Refining an antibody Fv against ribosome-binding factor A from Spiroplasma

The target was ribosome-binding factor A from an unclassified Spiroplasma, a small protein whose family helps the small ribosomal subunit mature. The sequence used may be one domain of it. The binder was an antibody Fv, a heavy-chain and a light-chain variable domain. Every structure and every outcome below was computed by a structure prediction model, not measured, and may not reflect real binding. Residues are numbered sequentially along each chain shown.

Target sequence: MSVQTERLQAEIMKYLGLMLNREFPNSKYMDKISIHEVRLTTDKRIAKVYYSIWLQDVNIKNVEEEIKKHSRYLRGLLAKKINTRVMPELSFEYDTALETANRIEDIIKANKQGK

Starting Fv, heavy chain then light chain: VH: QVQLQQSDAELVKPGASVKISCKASGYTFTDYYMHWVKQKPEQGLEWIGYIDVEDGDTKYNEKFKGKATLTADKSSSTAYMQLNSLTSEDSAVYFCKMQSSPYWGQGTTLTVSS VL: DIVMTQSQKFMSTSLGNRVSVTCKASQNVYNLVAWFQQKPGQSPKTLIYSASKRQSGVPDRFTGSGSGTDFTLTINNVQSEDLAEYFCQQHYGDPSTFGGGTKLEIK

Structure prediction before any mutation:
């Protein structure tokens, strides 16, 4: 993974974390989301945003519906903060410690197989 | 000392409507969604829906759309569930439940009898 | 709808034993499973949320485990007050759904 890719992932993660708290105070879901990791697709068209939410009893499909309503707005705010030619689309995916470990293991296996 | 106090048991005839109340105390009512759950005797539990008591937004299990209507009164810290066009299939115990907490109402038994 | 299956409707055990109540989801629900205890004539009480996190005030002899599709509630050192029905619930899919319940008897 290139230094430029790692930097873009880190910047997206940093600014999304700040924006969710700042732009959506007292929201039903948005200011309760924790960003775990951001990973770009190989073509850099999609930023996969791995998240969790600290509320219990919430239905994750309902959370994802709410996120989708704001996805274009968030992408627009990121484009103002991050110096990149094309801002990737945001794709939010629910995450756990187990799923994070599985992603790390998949990367290790892909590296052993010549990527 | 969170408490969710539900209204008394109801005995009603088919075709009627009923409104079950859930009065909350011991916490900031508007900070938490209120869920509603149906339990029929010797059967499992069914999630009905929730209400965001701050702004009145609701989410329903599709199975209960048109059957249940959730509302809330912030000034009295009370959530309500209205059940319409009652049939014997609506006979059950109904619970309110505070989101992100262990607290459930005591249940309201509804009996729909011809 | 996501089906939550508790294959054992009844279980019987003795004081001090260890018992496991199982719940299987019809598809991946990650860790988004809660467990409830319902004693006769009472409302349900949350024991476990997020598959393995114990709710405040719940004895540590109750533990939850599992992820994905297979979930287990384990009760160690069963006490007489554990006579109850136990339900699982998933919060991943819409609607949220419950298992059919497992009644624990103590002899």
């Amino acid at each position: 993974m290139s230094v430029q890719t790692e930097r873009l992932q880190a910047e997206i993660m940093k600014y999304l974390g700040l924006m969710l708290n700042r732009e959506f105070p007292n929201s039903k879901y948005m200011d309760k989301i924790s960003i775990h990791e951001v990973r770009l697709t190989t073509d850099k068209r999609i930023a996969k945003v791995y998240y969790s939410i600290w509320l219990q009893d919430v239905n994750i499909k309902n959370v994802e519906e709410e996120i989708k309503k704001h996805s274009r707005y968030l992408r627009g705010l990121l484009a103002k903060k991050i110096n990149t030619r094309v801002m990737p689309e945001l794709s939010f995916e629910y995450d756990t410690a187990l799923e994070t470990a599985n992603r790390i293991e998949d990367i290790i296996k892909a590296n052993k197989q010549g990527k | 000392q969170v408490q969710l106090q539900q209204s008394d048991a109801e005995l009603v005839k088919p075709g009627a409507s009923v409104k079950i109340s859930c009065k909350a105390s011991g916490y900031t009512f508007t900070d938490y969604y209120m869920h509603w759950v149906k339990q029929k005797p010797e059967q499992g539990l069914e999630w009905i829906g929730y209400i965001d008591v701050e702004d009145g937004d609701t989410k329903y299990n599709e199975k209960f759309k048109g059957k249940a209507t959730l509302t809330a009164d912030k000034s009295s810290s009370t959530a309500y569930m209205q059940l319409n066009s009652l049939t014997s299939e609506d006979s059950a115990v109904y619970f309110c439940k505070m989101q992100s907490s262990p607290y459930w109402g005591q249940g309201t038994t509804l009996t729909v009898s011809s | 709808d996501i089906v939550m299956t508790q294959s054992q409707k009844f279980m019987s055990t003795s004081l001090g034993n260890r018992v496991s109540v199982t719940c299987k989801a019809s598809q991946n629900v990650y860790n988004l499973v809660a467990w409830f205890q319902q004693k006769p004539g009472q409302s349900p009480k949350t024991l476990i949320y997020s598959a393995s996190k114990r709710q405040s005030g719940v004895p540590d002899r109750f533990t939850g485990s599992g992820s994905g599709t297979d979930f287990t509630l384990t009760i160690n050192n069963v006490q007489s007050e554990d006579l109850a029905e136990y339900f699982c619930q998933q919060h991943y899919g819409d609607p949220s759904t419950f298992g059919g319940g497992t009644k624990l008897e103590i002899k």

The site combined several pieces of the target: a loop with Lys28 and Tyr29, a loop from Leu55 to Asn59, the start of a helix with Ile60, Lys61, Asn62 and Glu65, and a patch around Tyr94, Thr96 and Glu99. It was polar and carried both charges, with a few greasy side chains between. In the starting model the heavy chain covered Lys28 and Tyr29 and reached Asp57 and Glu65 with lysines, while the light chain covered Tyr94, Ile60 and the loop before the helix. Each candidate below was compared with the current lead, which at first was this starting Fv.

The first candidate carried heavy-chain D57E/Q99S, in CDR-H2 and CDR-H3. Predicted binding was reduced, and the lead was kept. Heavy-chain Asp57 had made no steady contact, and heavy-chain Gln99 had only grazed target Asp57 and Val58. Neither new side chain could be placed reliably, so the contacts do not explain the loss or divide it between the two mutations.

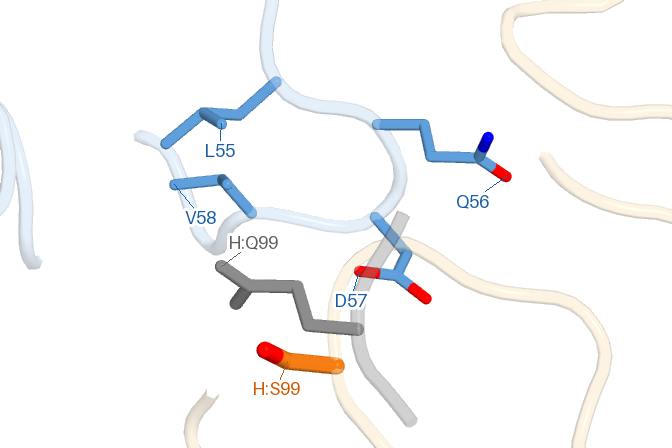
Heavy-chain Q99S beside target residues Leu55, Gln56, Asp57 and Val58, with the old side chain in gray, the new one in orange and the target in blue. In every panel, a dashed line is a polar contact in that particular model; the discussion ignores those that don't recur across predictions.

Next came light-chain Y30L/H91V, in CDR-L1 and CDR-L3. Predicted binding was again reduced, leaving the lead unchanged. Light-chain Tyr30 had rested against target Tyr94 and Glu99. His91 had sat against Asp57 and Val58, with a backbone-to-backbone hydrogen bond to Ile60. The new positions were not modelled with confidence, so the responsible mutation could not be identified.

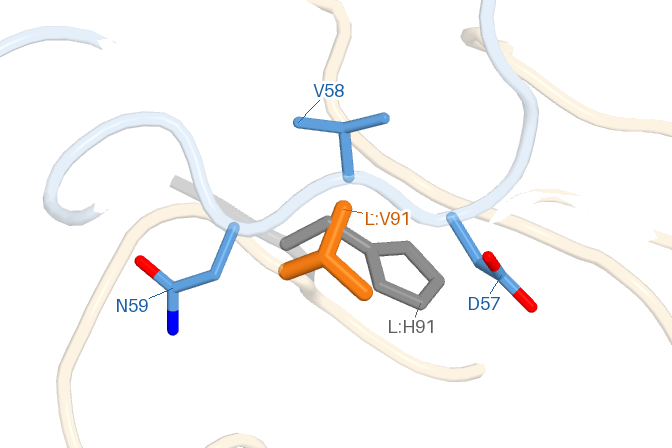
Light-chain H91V beside target residues Asp57, Val58 and Asn59.

Heavy-chain Q99E was then tried alone. Predicted binding was improved, and this candidate became the current lead. Where Gln99 had only grazed Asp57 and Val58, Glu99 lay against target Tyr29 and formed a hydrogen bond with it. Light-chain Asp94 also settled against Lys61. In exchange, heavy-chain Ser100 lost its contacts with Gln56, and light-chain Tyr92 lost a backbone hydrogen bond with Lys61. The new polar contact with Tyr29 probably outweighed those losses.

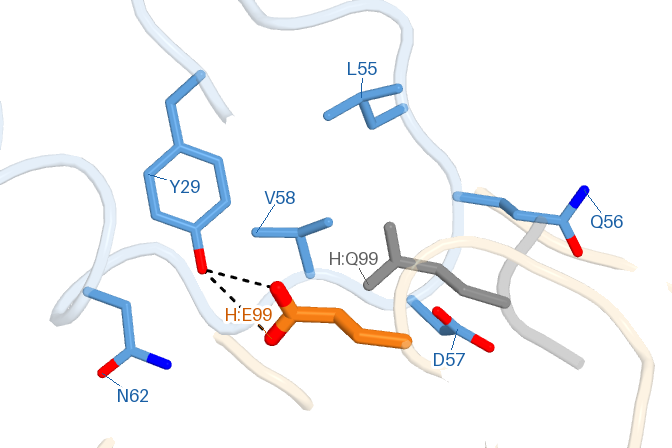
Heavy-chain Q99E beside target residues Tyr29, Leu55, Gln56, Asp57, Val58 and Asn62.

Heavy-chain T30E, in CDR-H1, left predicted binding about unchanged, so the lead stayed. The backbone of Thr30 had made a hydrogen bond to target Lys28; Glu30 made only marginal contact with that lysine. An acid near a lysine might look attractive, but no salt bridge was modelled, which may be why the added charge brought no gain.

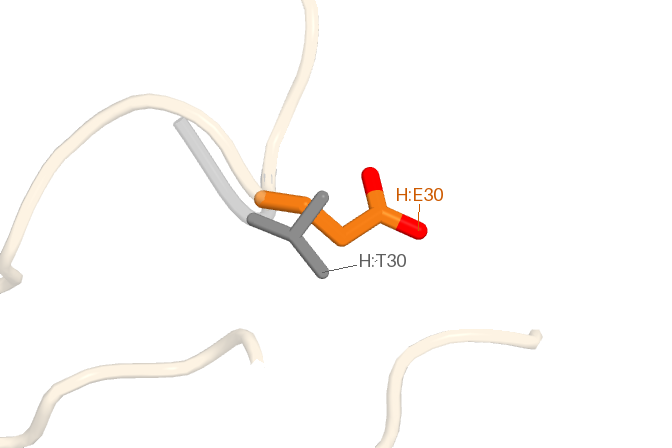
Heavy-chain T30E, with no target residue close enough to be drawn.

Heavy-chain V53P, in CDR-H2, gave improved predicted binding and was carried forward as the current lead. Neither Val53 nor Pro53 made a steady contact with the target, so the interface does not explain the gain. Proline restricts the backbone, and a steadier loop is one possible reason, but nothing in the contacts confirms it.

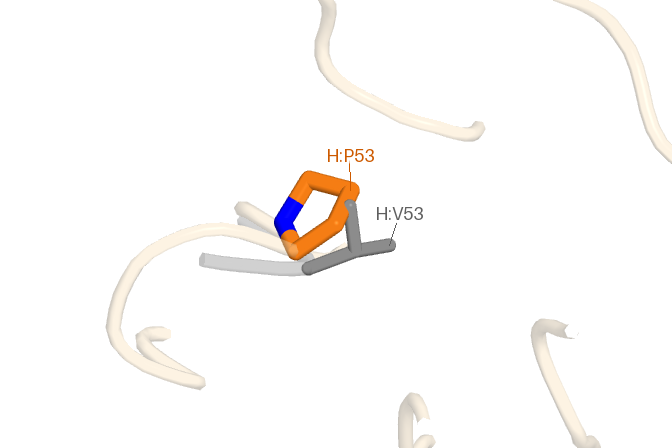
Heavy-chain V53P, with no target residue close enough to be drawn.

The following candidate paired heavy-chain D52Q with light-chain Q55N, in CDR-H2 and CDR-L2. Predicted binding was strongly reduced, and the lead was retained. Heavy-chain Asp52 had held target Lys28 through a salt bridge, and light-chain Gln55 had made a hydrogen bond to target Gln56. Neither replacement was placed reliably. Glutamine has no charge to offer Lys28, which probably contributed, though Q55N may have done harm as well.

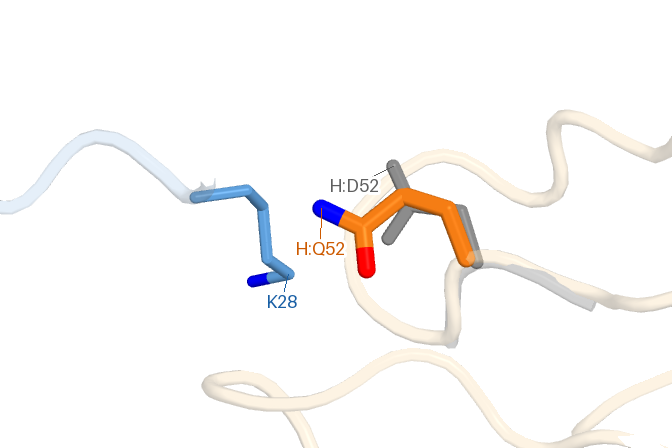
Heavy-chain D52Q beside target residue Lys28.

Heavy-chain D31W was combined with light-chain Q55S. Predicted binding was about unchanged, and the lead stood. Position 31 had hardly met target Lys28 and still hardly did as tryptophan. Ser55 is shorter than glutamine and only just reached target Gln56, losing the hydrogen bond; light-chain His91 also lost one to Asp57. Those bonds may have counted for little, or the tryptophan may have offset them.

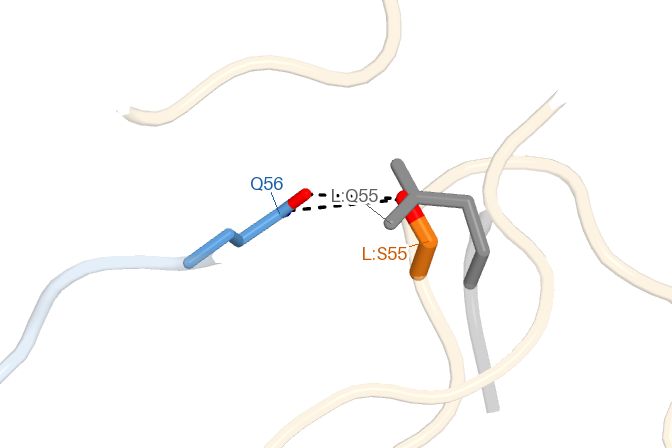
Light-chain Q55S beside target residue Gln56.

The next pair was heavy-chain P102Q, in CDR-H3, with light-chain Y49Q, in the framework. Predicted binding was reduced, so the lead did not change. Pro102 had touched target Gln56 only lightly, and Gln102 held no steady contact. Gln49 still lay against Gln56 as Tyr49 had, but neighboring light-chain Gln55 lost its hydrogen bond to that residue. These small changes account for the loss only partly, and the two mutations were not separated.

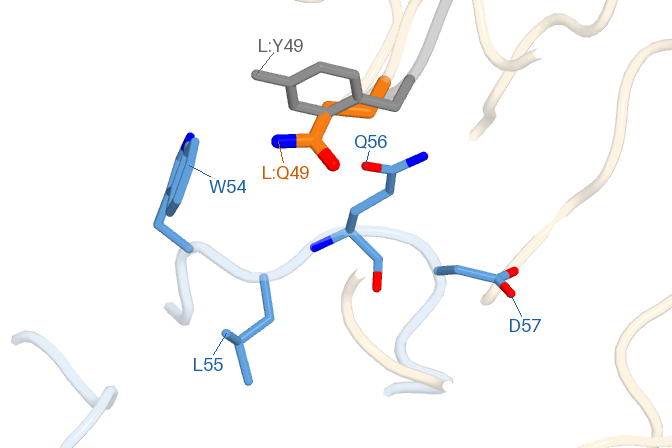
Light-chain Y49Q beside target residues Trp54, Leu55, Gln56 and Asp57.

Light-chain H91G was then tested alone. Predicted binding was reduced, and the lead held its place. His91 had contacted Asp57 and Val58 and made a hydrogen bond to Asp57; Gly91 kept only the backbone-to-backbone hydrogen bond with Ile60. Glycine has no side chain to replace what the histidine supplied, which likely explains the drop in this lead.

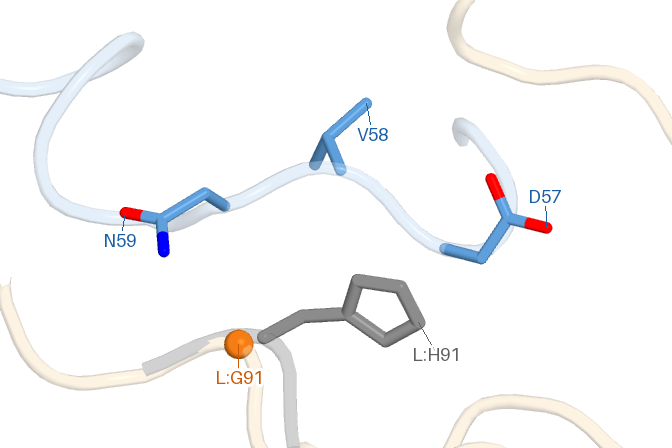
Light-chain H91G beside target residues Asp57, Val58 and Asn59.

Light-chain Y30F left predicted binding about unchanged, and the lead was not replaced. Phe30 stayed against target Tyr94 and Glu99, losing only the contact with Thr96. The mutation removes just the hydroxyl, which therefore seems to have mattered little.

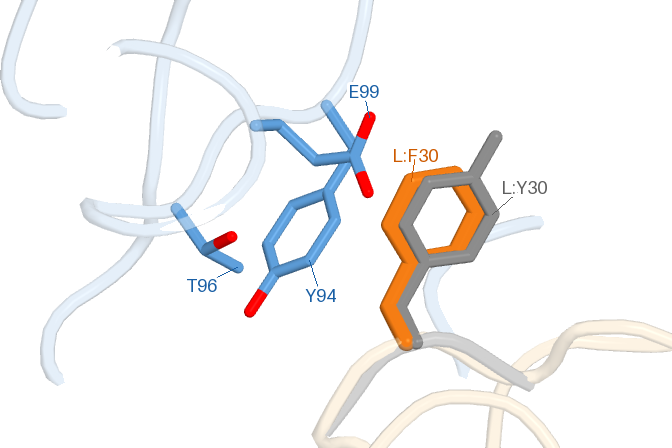
Light-chain Y30F beside target residues Tyr94, Thr96 and Glu99.

Light-chain Y30K/L32R changed two CDR-L1 positions together. Predicted binding was improved, and this candidate became the current lead. Lys30 kept to target Tyr94 and Glu99. Leu32 had only lain against Ile60 and Tyr94; Arg32 kept both contacts and added side-chain hydrogen bonds to the backbone of Val58 and to Tyr94. Light-chain Tyr92 regained its backbone hydrogen bond with Lys61, while heavy-chain Tyr50 lost contact with Asn62 and light-chain His91 lost its hydrogen bond to Asp57. The arginine's added polar contacts are a likely source of the gain, but the pair alone cannot exclude a share for Lys30.

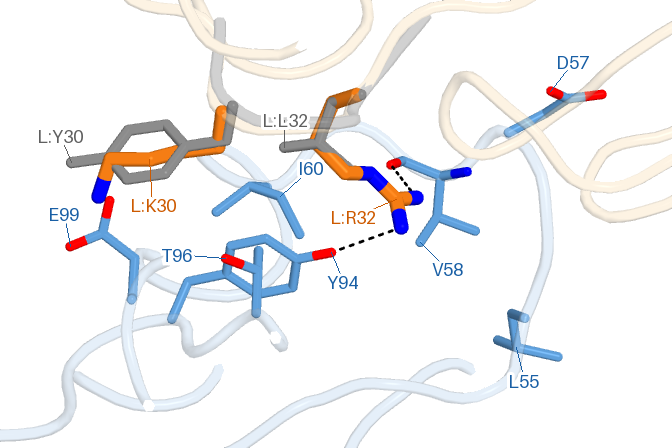
Light-chain Y30K/L32R beside target residues Leu55, Asp57, Val58, Ile60, Tyr94, Thr96 and Glu99.

Light-chain R32I changed position 32 alone. Predicted binding was strongly reduced, and the lead remained. Ile32 still lay against Ile60 and Tyr94 but lost the hydrogen bonds to Val58 and Tyr94. Light-chain Tyr92 also lost its backbone bond with Lys61. Heavy-chain Tyr33 and Tyr50 gained contacts with Asn62, without making up the difference. A greasy side chain cannot form the arginine's hydrogen bonds, which probably explains much of the loss.

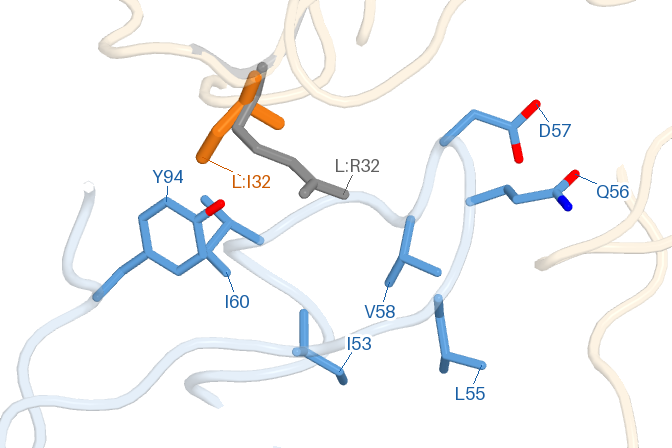
Light-chain R32I beside target residues Ile53, Leu55, Gln56, Asp57, Val58, Ile60 and Tyr94.

Light-chain R32Y/Y92R altered CDR-L1 and CDR-L3 together. Predicted binding was strongly reduced, with no change of lead. Arg32 had made the contacts just described; Tyr92 had rested on Ile60 and shared a backbone hydrogen bond with Lys61. Neither new residue was placed with confidence. Tyrosine lacks arginine's positive charge and Arg92 would bring one close to Lys61, so either mutation could have contributed.

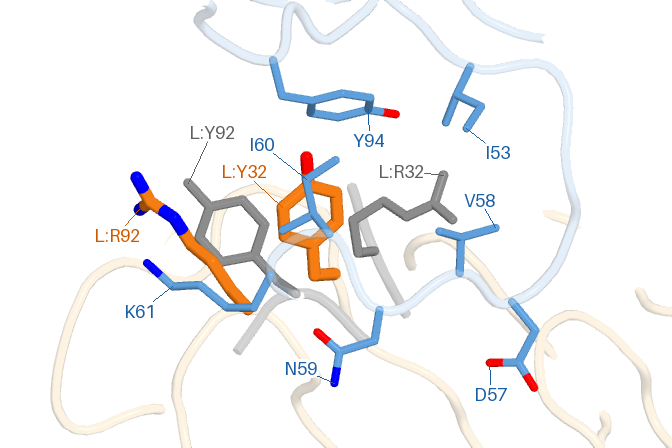
Light-chain R32Y/Y92R beside target residues Ile53, Asp57, Val58, Asn59, Ile60, Lys61 and Tyr94.

Light-chain H91G was tried again, now in the lead carrying Lys30 and Arg32. This time predicted binding was about unchanged, and the lead was kept. Gly91 lost the side-chain contacts with Asp57, Val58 and Asn59 but preserved the backbone pairing with Ile60. In this lead His91 no longer had a hydrogen bond to Asp57, so there was probably less to lose than before.

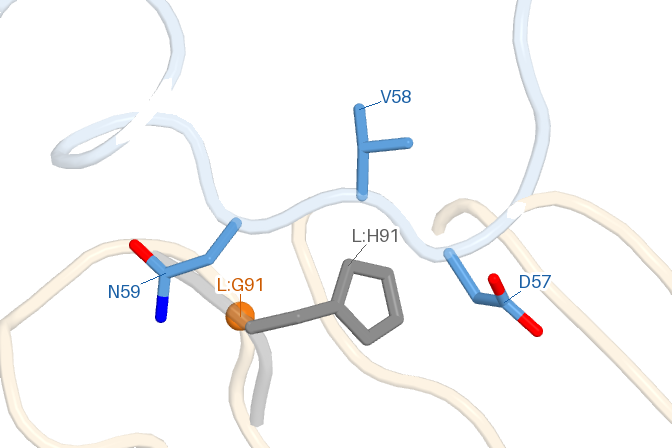
Light-chain H91G, in the lead carrying Lys30 and Arg32, beside target residues Asp57, Val58 and Asn59.

Light-chain R32L/G93N followed. Predicted binding was strongly reduced, and the lead was unaffected. Leu32 kept its contacts with Ile60 and Tyr94 but not the arginine's hydrogen bonds. The backbone of Gly93 had bonded to Asn59; Asn93 instead lay against Lys61, and light-chain Tyr92 lost its contacts with Ile60 and Lys61. New hydrogen bonds from Lys30 to the backbone of Tyr94 and from Asp94 to Asn59 did not compensate. Losing the polar reach of Arg32 probably hurt, as with isoleucine, but G93N may share the blame.

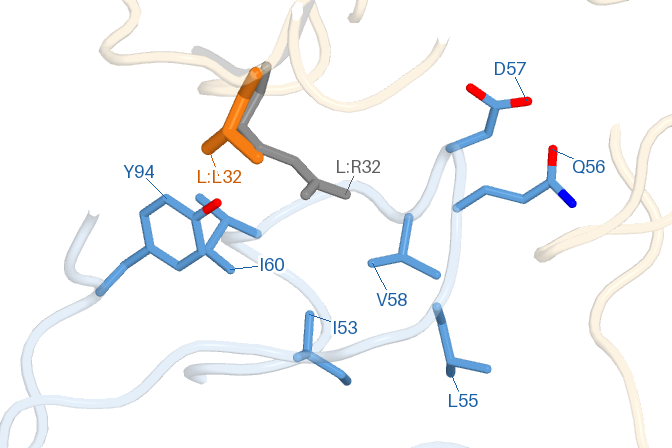
Light-chain R32L beside target residues Ile53, Leu55, Gln56, Asp57, Val58, Ile60 and Tyr94.

Heavy-chain D52W/E99W replaced two acids with tryptophan. Predicted binding was strongly reduced, and the lead stayed in place. Asp52 had formed a salt bridge with Lys28, and Glu99 had bonded to Tyr29 while resting against it and Val58. Neither tryptophan was modelled reliably. Tryptophan is bulky and carries no charge, so it could not replace the salt bridge, but the damage cannot be divided between the positions.

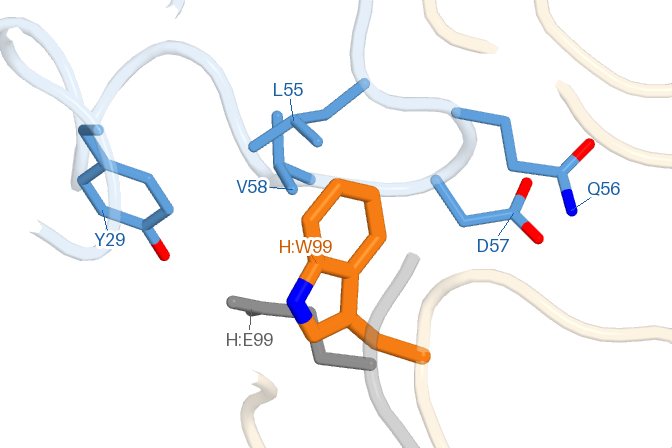
Heavy-chain E99W, laid onto the earlier design's pose, beside target residues Tyr29, Leu55, Gln56, Asp57 and Val58.

Heavy-chain K97Y, in CDR-H3, reduced predicted binding, and the lead was retained. Lys97 had formed a salt bridge with target Asp57; Tyr97 held no steady contact. Heavy-chain Ser100 gained a backbone-to-backbone hydrogen bond with Gln56, which was not enough. The neutral tyrosine cannot pair with the aspartate's charge, the likely reason for the loss.

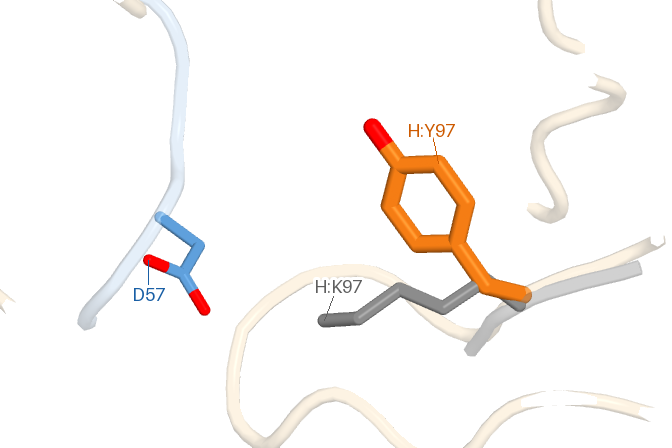
Heavy-chain K97Y beside target residue Asp57.

Light-chain G93L changed the CDR-L3 glycine alone. Predicted binding was strongly reduced, so the lead was unchanged. Leu93 lay against Lys61, but the backbone hydrogen bond to Asn59 disappeared and light-chain Asp94 moved off Lys61. Asp94 gained a hydrogen bond to Asn59, and heavy-chain Asp52 gained contact with Lys28, without rescuing the candidate. The bulk of leucine probably disturbed a close backbone approach.

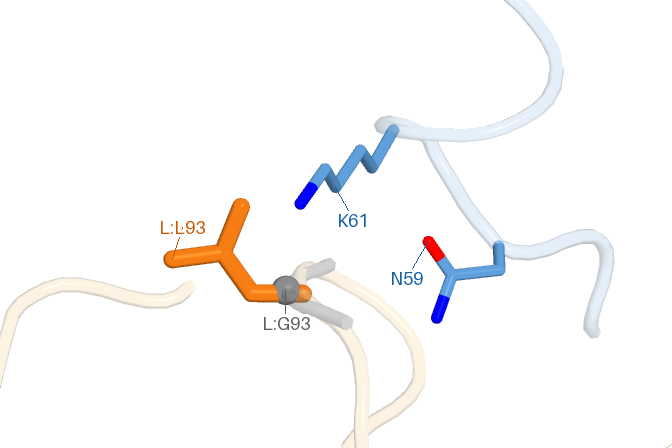
Light-chain G93L beside target residues Asn59 and Lys61.

The best design overall was therefore the lead established by Y30K/L32R, which also carried heavy-chain Q99E and V53P. Its predicted binding was far better than that of the starting Fv, and its interface was modelled with confidence.

Best Fv, heavy chain then light chain: VH: QVQLQQSDAELVKPGASVKISCKASGYTFTDYYMHWVKQKPEQGLEWIGYIDPEDGDTKYNEKFKGKATLTADKSSSTAYMQLNSLTSEDSAVYFCKMESSPYWGQGTTLTVSS VL: DIVMTQSQKFMSTSLGNRVSVTCKASQNVKNRVAWFQQKPGQSPKTLIYSASKRQSGVPDRFTGSGSGTDFTLTINNVQSEDLAEYFCQQHYGDPSTFGGGTKLEIK

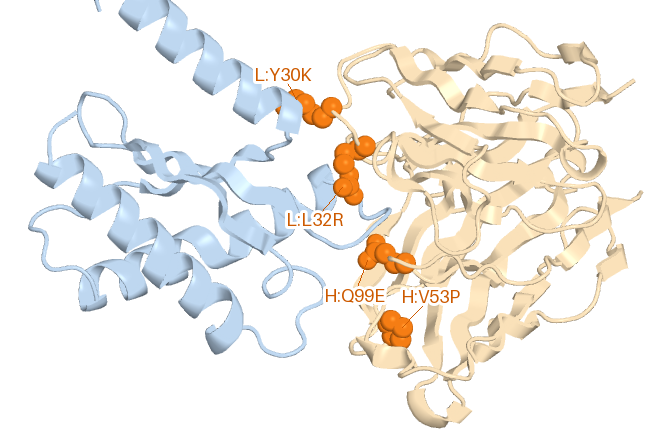
The whole final complex, with the target in pale blue, the binder in pale orange and the side chains that differ from the start as orange spheres.

The predictions favor a binder that matches this target's charges and polar groups. Light-chain position 32 is the clearest case: it wants arginine, which touches Ile60 and Tyr94 while bonding to Val58 and Tyr94. Isoleucine alone was costly there, and leucine and tyrosine fared badly in pairs. Heavy-chain position 97 wants a lysine for Asp57. Position 99 favors glutamate facing Tyr29; serine and tryptophan did poorly, though only alongside other changes. An acid at heavy-chain position 52 suits Lys28, with the same caution, since its replacements were never tested alone. Light-chain position 93 should stay glycine, because leucine was strongly unfavorable and asparagine appeared in a failing pair.

Other positions look more forgiving. Light-chain position 30 accepted phenylalanine and, beside Arg32, lysine; leucine appeared only in a weaker pair. The side chain of His91 mattered in an earlier lead but seemed dispensable once Arg32 was present, while the backbone bond to Ile60 persisted. Proline at heavy-chain position 53 helped for reasons the contacts do not show. Heavy-chain Lys59, paired with Glu65, was never varied and is sensibly kept. What to avoid is trading a charged contact for a neutral or greasy side chain, or adding bulk where the light-chain backbone meets Asn59.